Interviewer: The target is a DNA-binding PadR family transcriptional regulator from Actinomycetes.

Target sequence: MGGGPRMTIPTRLVLEALVGASDRELYGVEIGELATLRSGTVHPILARLEGVGWLTSRWEEIDPQVEGRPPRRYYRLTAEGAVAARAALARAHRPAVAWLRPQVGET

Starting binder: QNFSPDEEEDYIFDFAQKVAEEARKNPGMSEAEAERAVAKKYPEQGRYYRSLDPPKRREMIREYLEALR

A model of the two together, with the target as the first chain:
């Protein structure tokens, strides 16, 4: 079953957002804000990533009448997804340039 | 700023995903037929989804079908 999603620019941006926020769950609006993508682009990517086992999701547990809104759907990387996303991002940026040199080390 | 209410977004897109999955599972079924089938099971989500213009709904379905291939 392996094989990751096709690494289009929008998919890369979504994965970067998820990896960068791997310590918490995010819902679609937050992911779109972090990735600078519109909702119509983000949500199908999230569905694909969940379908390949890189994401999992849960519905917020609220009483919609008390909160005055429907529940949000929160996403997080699975353990497999965190490893796979980082590997896929590294492969997507394989130019033979020394752009990975740390800037922090300059004194 | 987006063009749909942020609070309803997850319900709307979850419904669209369900419609796309229904249409994919039933190749002879039109998108309108898939929408009606899903709305019978998820009427509240369907109500939020149907507040969108039909061209927007069709675009959402197309994007999901592409992503799920």
């Amino acid at each position: 079953m392996g094989g990751g999603p096709r690494m289009t620019i929008p998919t890369r941006l979504v994965l970067e957002a998820l990896v960068g926020a791997s310590d918490r769950e995010l819902y679609g609006v937050e992911i779109g804000e972090l990735a600078t993508l519109r909702s119509g682009t983000v949500h199908p990517i999230l569905a694909r990533l969940e379908g390949v086992g890189w994401l999992t999701s849960r519905w917020e547990e609220i009483d919609p009448q008390v909160e005055g809104r429907p529940p949000r759907r929160y996403y997080r990387l699975t353990a497999e997804g965190a490893v796979a996303a980082r590997a896929a991002l590294a492969r997507a940026h394989r130019p033979a340039v020394a752009w990975l040199r740390p800037q922090v080390g300059e004194t | 700023q987006n063009f749909s209410p942020d609070e309803e977004e997850d319900y709307i897109f979850d419904f669209a995903q369900k419609v796309a999955e229904e249409a994919r599972k039933n190749p002879g079924m039109s998108e309108a037929e898939a929408e009606r089938a899903v709305a019978k099971k998820y009427p509240e989500q369907g109500r939020y989804y149907r507040s969108l213009d039909p061209p927007k709904r069709r675009e959402m379905i197309r994007e999901y079908l592409e992503a799920l291939r």

Designer: All structures and binding effects here come from computation, not measurement.

Interviewer: Say we engineer p.Asp6Asn + p.Gln45Leu into the binder. Gain, loss, or no real change?

Designer: A large predicted loss. In helix 1, Asp6 rests against target Val29, which neutral Asn only grazes. Leu45, in helix 3, does settle onto target Trp59, but the binder shifts and its Glu9 loses hydrogen bonds to target Ser39 and His43. The new hydrophobic contact apparently cannot make up for that.

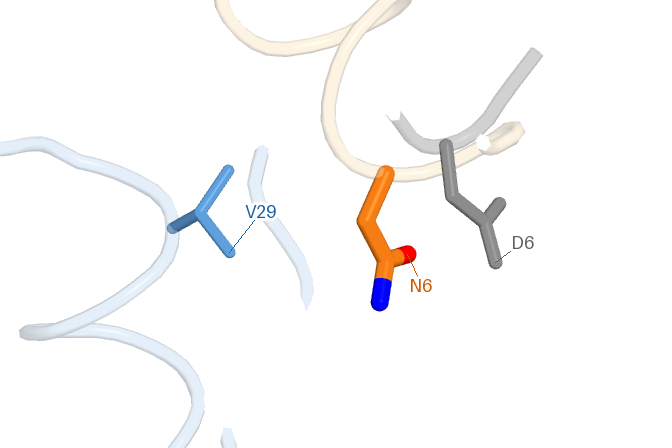
The p.Asp6Asn swap near target Val29, with the old side chain gray, the new one orange and the target blue. Dashes in these pictures mark polar contacts in a single prediction; the description keeps to bonds found in a majority of the models.

Interviewer: Would p.Glu9Lys + p.Phe13Gln + p.Glu59Gln + p.Tyr64Asp tighten or loosen the grip?

Designer: Loosen it greatly, the prediction says, with no reliable placement of the binder. Lys reverses the charge of Glu9, and Gln59 removes the acid that pairs with target Arg38. Phe13 and Tyr64, whose rings cover the target helix around His43, both turn polar. Any of these could be responsible.

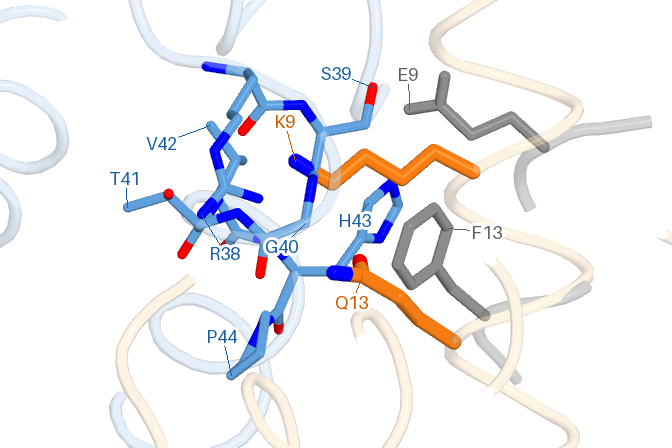
The p.Glu9Lys and p.Phe13Gln swaps beside target Ser39, Gly40 and His43.

Interviewer: I'm considering p.Tyr11Met + p.Arg69Gln. Does that bind better or worse than the incumbent, our best design so far?

Designer: Far worse in the prediction, and the pose is uncertain. Binder Tyr11 lies against target Trp59, Pro70 and Pro71, ring-shaped partners that probably suit an aromatic better than flexible Met. The binder's terminal Arg69 bonds to target Arg48 through its backbone, which Gln could also do, but I can't separate the swaps.

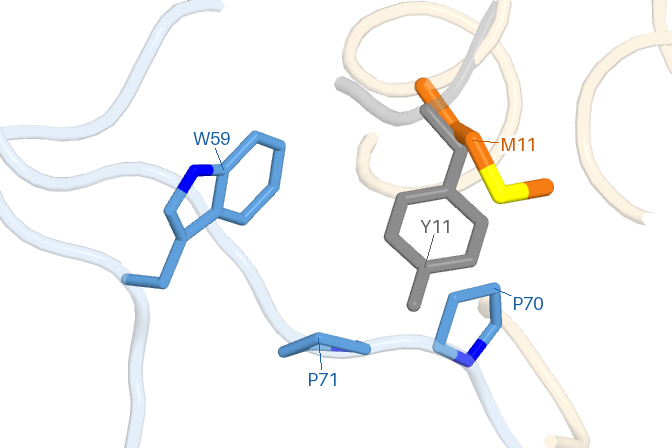
The p.Tyr11Met swap beside target Trp59, Pro70 and Pro71.

Interviewer: Does p.Asp10Glu + p.Tyr64Ile compromise recognition of the target?

Designer: Yes, predicted recognition suffers badly, and no dependable pose emerges. Binder Asp10 fits against target Trp59, Arg72 and Arg73, hydrogen-bonding to the Arg73 backbone. Glu keeps the charge but may be too long. In helix 4, branched Ile replaces a flat ring lying on target His43, Pro44 and Ala47, which could also spoil the fit.

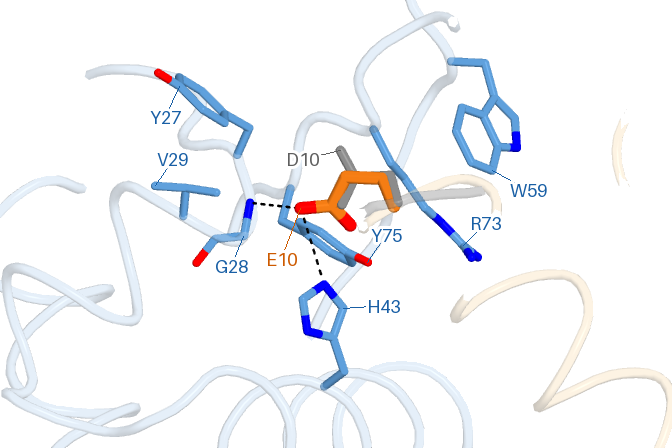
The p.Asp10Glu swap among target His43, Trp59 and Arg73.

Interviewer: How's binding affected by p.Phe3Tyr + p.Asp14Ser + p.Glu22Leu + p.Glu63Asp?

Designer: Positively, by prediction, so this becomes the incumbent. In the binder's opening loop, Phe3 has no stable contact, whereas Tyr3 lies along target Gly68, Arg69 and Pro70. Ser14 stays on target Trp59 and gives up a salt bridge to target Arg73, which now hydrogen-bonds to binder Gln17. Asp63 loses the bridge to target Arg38, and Leu22 makes no lasting contact. Those bridges seem dispensable, though no single swap can take the credit.

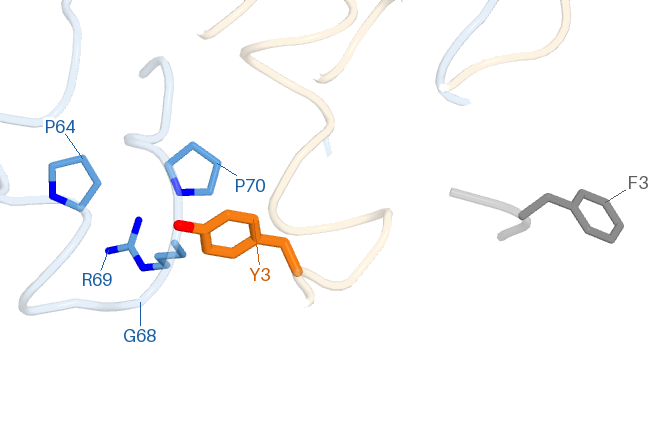
The p.Phe3Tyr swap beside target Gly68, Arg69 and Pro70.

Interviewer: Suppose we add p.Phe13Gln + p.Tyr48Asn. Gain, loss, or no real change?

Designer: A steep computed loss. Binder Phe13 spans target Ser39, Gly40 and His43, but Gln reaches only His43, and binder Glu9 loses its bond to that histidine. Glycine has no side chain, so it leaves a flat surface that a ring probably covers best. In helix 3, Asn48 also drops the faint contact of Tyr48 with target Pro70.

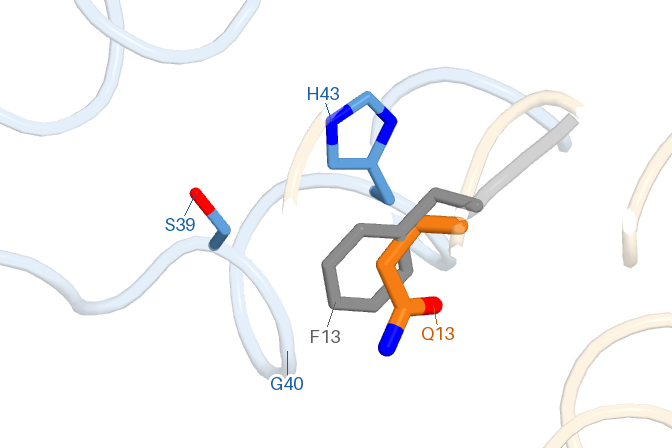
The p.Phe13Gln swap facing target Ser39, Gly40 and His43.

Interviewer: Would p.Glu9Tyr + p.Ala67Ser tighten or loosen the grip?

Designer: It's predicted to loosen it sharply. Tyr9 still touches target Ser39 and His43, but without the carboxylate's hydrogen bonds, and it leaves target Val29. Ser67, in helix 4, stays on target Pro44 and adds a backbone bond to target Arg48. I infer that bulk cannot replace the polar anchoring of Glu9.

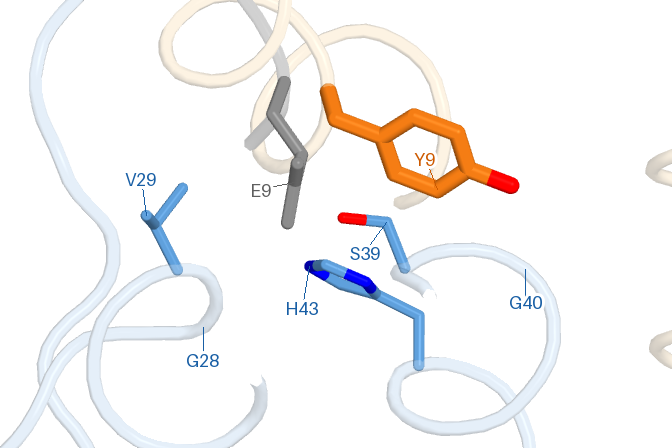
The p.Glu9Tyr swap near target Val29, Ser39 and His43.

Interviewer: Should I expect p.Asp6Asn + p.Leu68Arg to bind better or worse than the incumbent?

Designer: Much worse, as modelled. Asn6 comes away from target Val29. At the end of helix 4, Leu68 meets target Ala47, and Arg trades that hydrophobic contact for a backbone bond to target Arg48, bringing like charges near each other. As in the earlier Asn6 variant, binder Glu9 loses its bond to target His43, although neither trial isolates Asn.

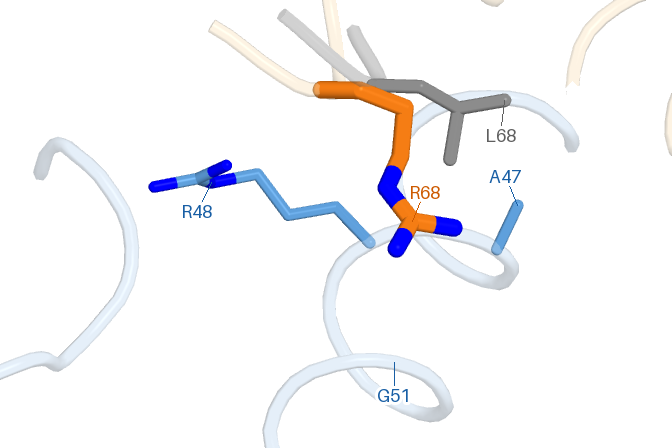
The p.Leu68Arg swap beside target Ala47, Arg48 and Gly51.

Interviewer: Does p.Asp10Pro + p.Tyr11Arg compromise recognition?

Designer: Yes, severely in the model. Pro10 still meets target Trp59 and Arg73 but cannot make the side-chain bond to the Arg73 backbone, and proline tends to distort a helix. Arg11 keeps target Trp59 and Pro70 and bonds to the Pro71 backbone. Meanwhile binder Glu9 and Ser14 lose packing, suggesting that helix 1 sits less well.

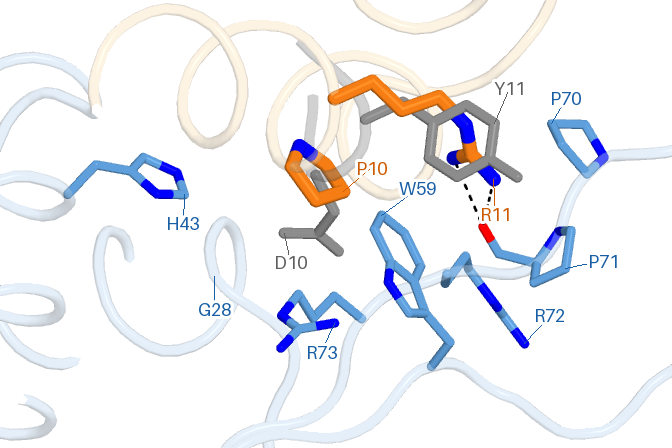
The p.Asp10Pro and p.Tyr11Arg swaps near target Trp59, Pro70, Pro71 and Arg73.

Interviewer: How's binding affected by p.Phe13Tyr + p.Tyr48Ile?

Designer: Very negatively, the prediction says. Tyr13 keeps target Gly40 and His43 but leaves Ser39, while Ile48 no longer reaches target Pro70. The binder moves, and its Glu9 loses its hydrogen bonds. There may be no room for the added hydroxyl, but both this and the preceding position 13 variant also remove Tyr48, so the cause stays open.

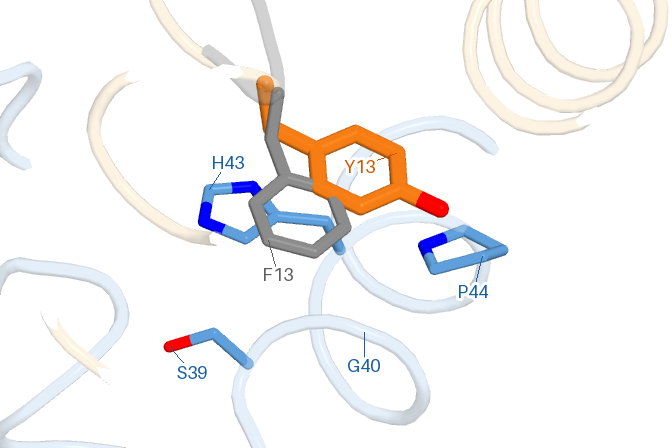
The p.Phe13Tyr swap against target Ser39, Gly40, His43 and Pro44.

Interviewer: Say we build in p.Glu9Tyr + p.Tyr11Met + p.Ser14Asp + p.Tyr64Phe. Gain, loss, or no real change?

Designer: A predicted loss. Tyr9 abandons the Glu9 site for target Pro70, and Met11 lets go of target Pro71. Asp14 restores the salt bridge to target Arg73, while binder Gln17 loses its bond there. Phe64 keeps the contacts of Tyr64, so my suspicion falls on helix 1.

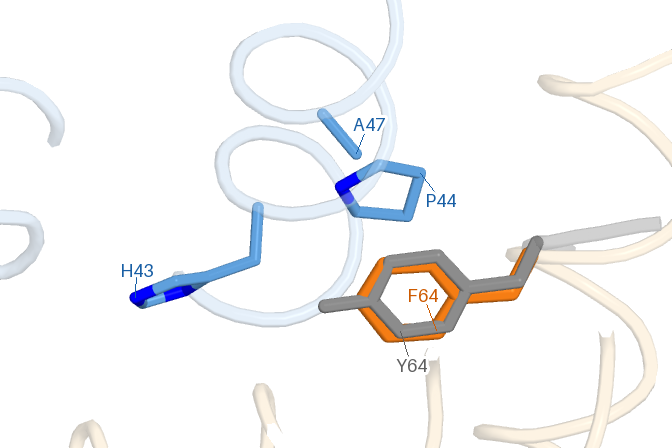
The p.Tyr64Phe swap over target His43, Pro44 and Ala47.

Interviewer: Would p.Glu7Asp + p.Tyr64Phe tighten or loosen the grip?

Designer: Tighten it, by prediction, and both swaps join the incumbent. Asp7 still lies against target Arg69 and adds a salt bridge to target Arg72, so the shorter acid seems well placed for this basic loop. Phe64 covers target His43, Pro44 and Ala47 just as Tyr does, suggesting that the hydroxyl is unnecessary. Either swap could supply the gain.

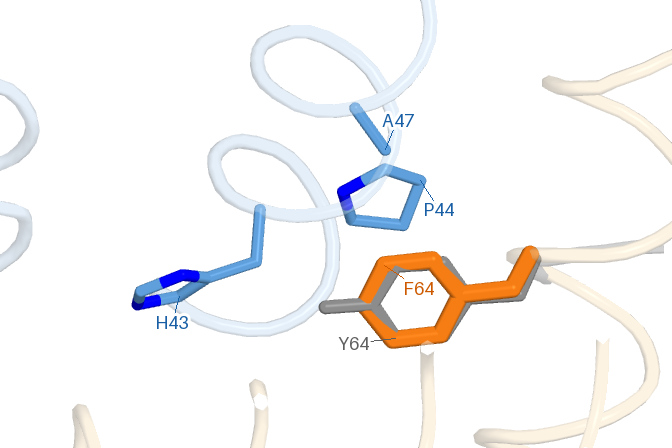
The p.Tyr64Phe swap beside target His43, Pro44 and Ala47.

Interviewer: I'm deciding whether to order p.Ser4Ile + p.Glu66Leu. Better or worse than the incumbent?

Designer: Better; predicted binding improves, and we carry both forward. Neither position 4, in the opening loop, nor position 66, in helix 4, holds a lasting target contact before or after. Binder Tyr3 even leaves target Arg69, and binder Asp7 loses its bridge to target Arg72. The contacts don't explain this gain.

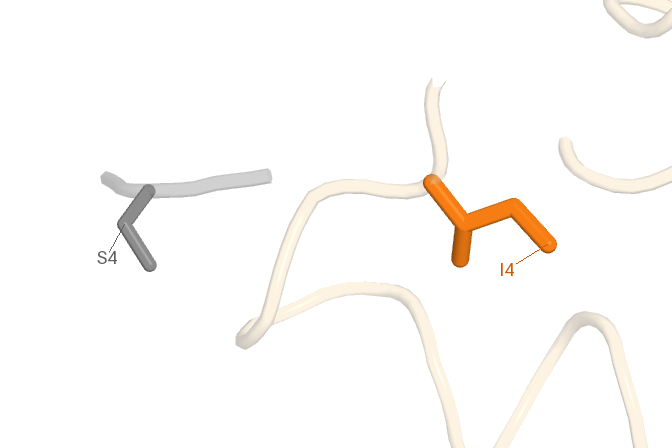
The p.Ser4Ile swap, with no target residue close enough to draw.

Interviewer: Does p.Asp6Ile + p.Asp7Gly compromise recognition?

Designer: Yes, computed recognition weakens. Ile6 leaves target Val29 and only brushes target Arg72. Gly7 has no side chain to rest on target Arg69 and just skims Pro70 and Pro71 in that loop. Removing acids beside the target's arginines plausibly costs attraction, and glycine may loosen the helix.

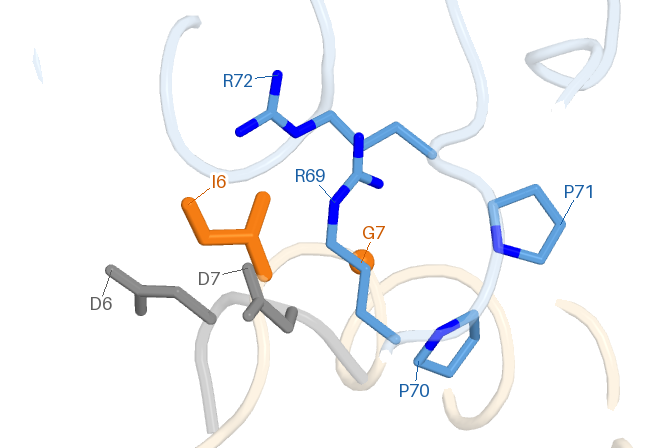
The p.Asp6Ile and p.Asp7Gly swaps along target Arg69, Pro70, Pro71 and Arg72.

Interviewer: How's binding affected by p.Asp6Phe + p.Phe64Asn?

Designer: Negatively, with a large predicted drop. Phe6 keeps target Val29, adds Tyr27 and makes a backbone bond to Arg72. But small, polar Asn64 loses target His43 and hardly reaches Pro44 and Ala47. Binder Glu9 and Leu68 lose packing too. Losing the ring at 64 probably outweighs the new contacts.

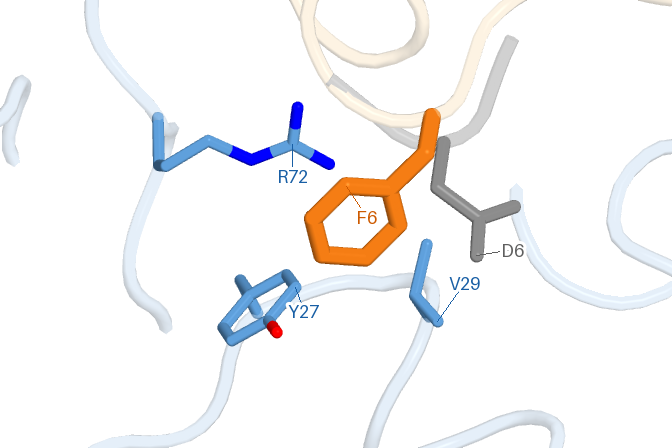
The p.Asp6Phe swap near target Tyr27, Val29 and Arg72.

Interviewer: Say we introduce p.Phe13Met + p.Phe64Pro. Gain, loss, or no real change?

Designer: A heavy predicted loss, with no trustworthy pose. Both binder rings that lie against target His43 disappear. Met is hydrophobic but lacks a flat face, and Pro may kink helix 4. Without a pose, these remain chemical guesses.

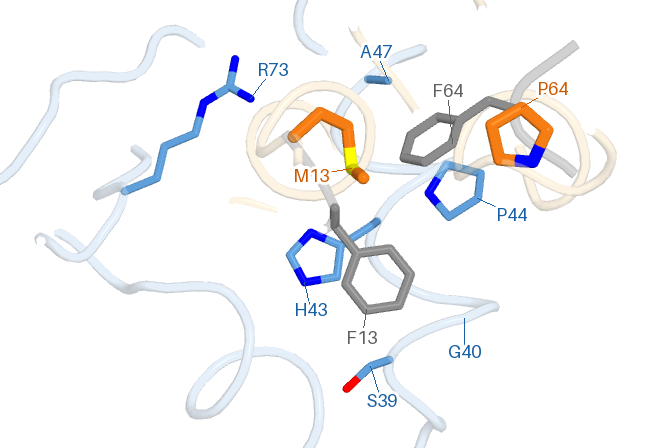
The p.Phe13Met and p.Phe64Pro swaps around target Gly40, His43, Pro44 and Ala47.

Interviewer: Would p.Asp6Pro + p.Gln17His tighten or loosen the grip?

Designer: Neither, likely; predicted binding is about level, so the incumbent stays. Pro6 only grazes target Val29, and binder Glu9 loses that contact and its bond to target Ser39. His17 stays on target Ala47 but gives up the bond to target Arg73, which binder Ser14 picks up, perhaps compensating. Proline may be tolerated because position 6 lies near the start of the helix.

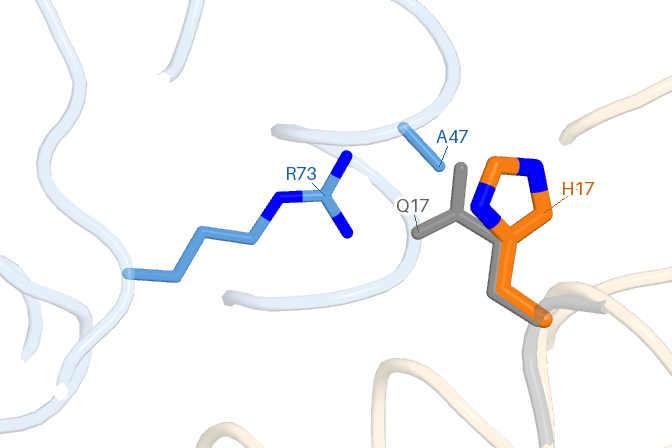
The p.Gln17His swap near target Ala47 and Arg73.

Interviewer: Does p.Asp10Tyr + p.Arg69Thr bind better or worse than the incumbent?

Designer: Far worse by prediction, and the binder finds no convincing position. Tyr puts a bulky, neutral ring where compact Asp10 bonds to the target's Arg73 backbone. Thr69 could in principle keep the binder's backbone bond to target Arg48. I suspect position 10, where Glu and Pro also accompany large losses, though always alongside another swap.

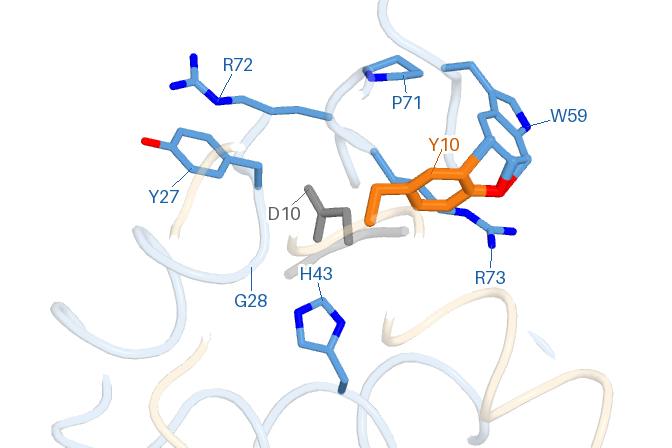
The p.Asp10Tyr swap among target Trp59, Arg72 and Arg73.

Interviewer: Which design comes out best overall?

Designer: The one carrying p.Phe3Tyr + p.Ser4Ile + p.Glu7Asp + p.Asp14Ser + p.Glu22Leu + p.Glu63Asp + p.Tyr64Phe + p.Glu66Leu. Its predicted binding is far better than the start's, with a confidently modelled interface.

Final binder: QNYIPDDEEDYIFSFAQKVAELARKNPGMSEAEAERAVAKKYPEQGRYYRSLDPPKRREMIRDFLLALR

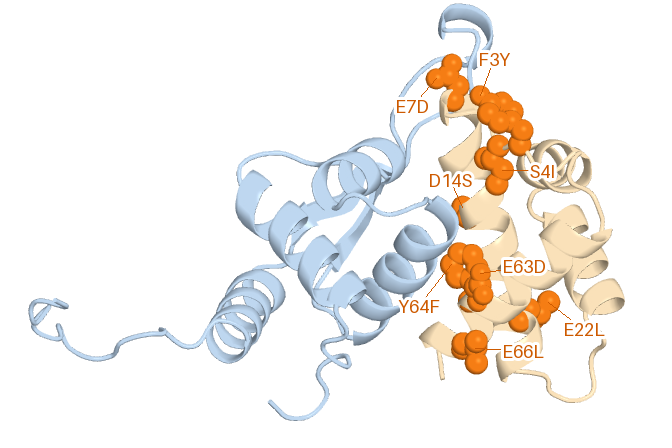
The final complex, with the target pale blue, the binder pale orange and side chains that differ from the start as orange spheres.

Interviewer: What does this target want from a binder?

Designer: The predictions favor an interface carried by helix 1 and supported by helix 4, though the swaps come in groups, so each preference is an inference. They favor acids at binder positions 9 and 10: Glu to hydrogen-bond with target Ser39 and His43, and short Asp for the target's Arg73 backbone. Asp7 suits the target's arginine-rich loop.

They also favor rings on the binder: Tyr11 against target Trp59, Pro70 and Pro71, Phe13 over target Gly40 and His43, and Phe or Tyr at 64 over target His43, Pro44 and Ala47. Binder Tyr48, Ala67 and Leu68 add packing at the edges, while positions 6, 14 and 17 allow some variation.

The predictions argue against replacing the acids at 9 and 10, removing those rings, or putting proline at 10 or 64. A new contact or salt bridge elsewhere seems a poor trade if it unseats binder Glu9 from target His43.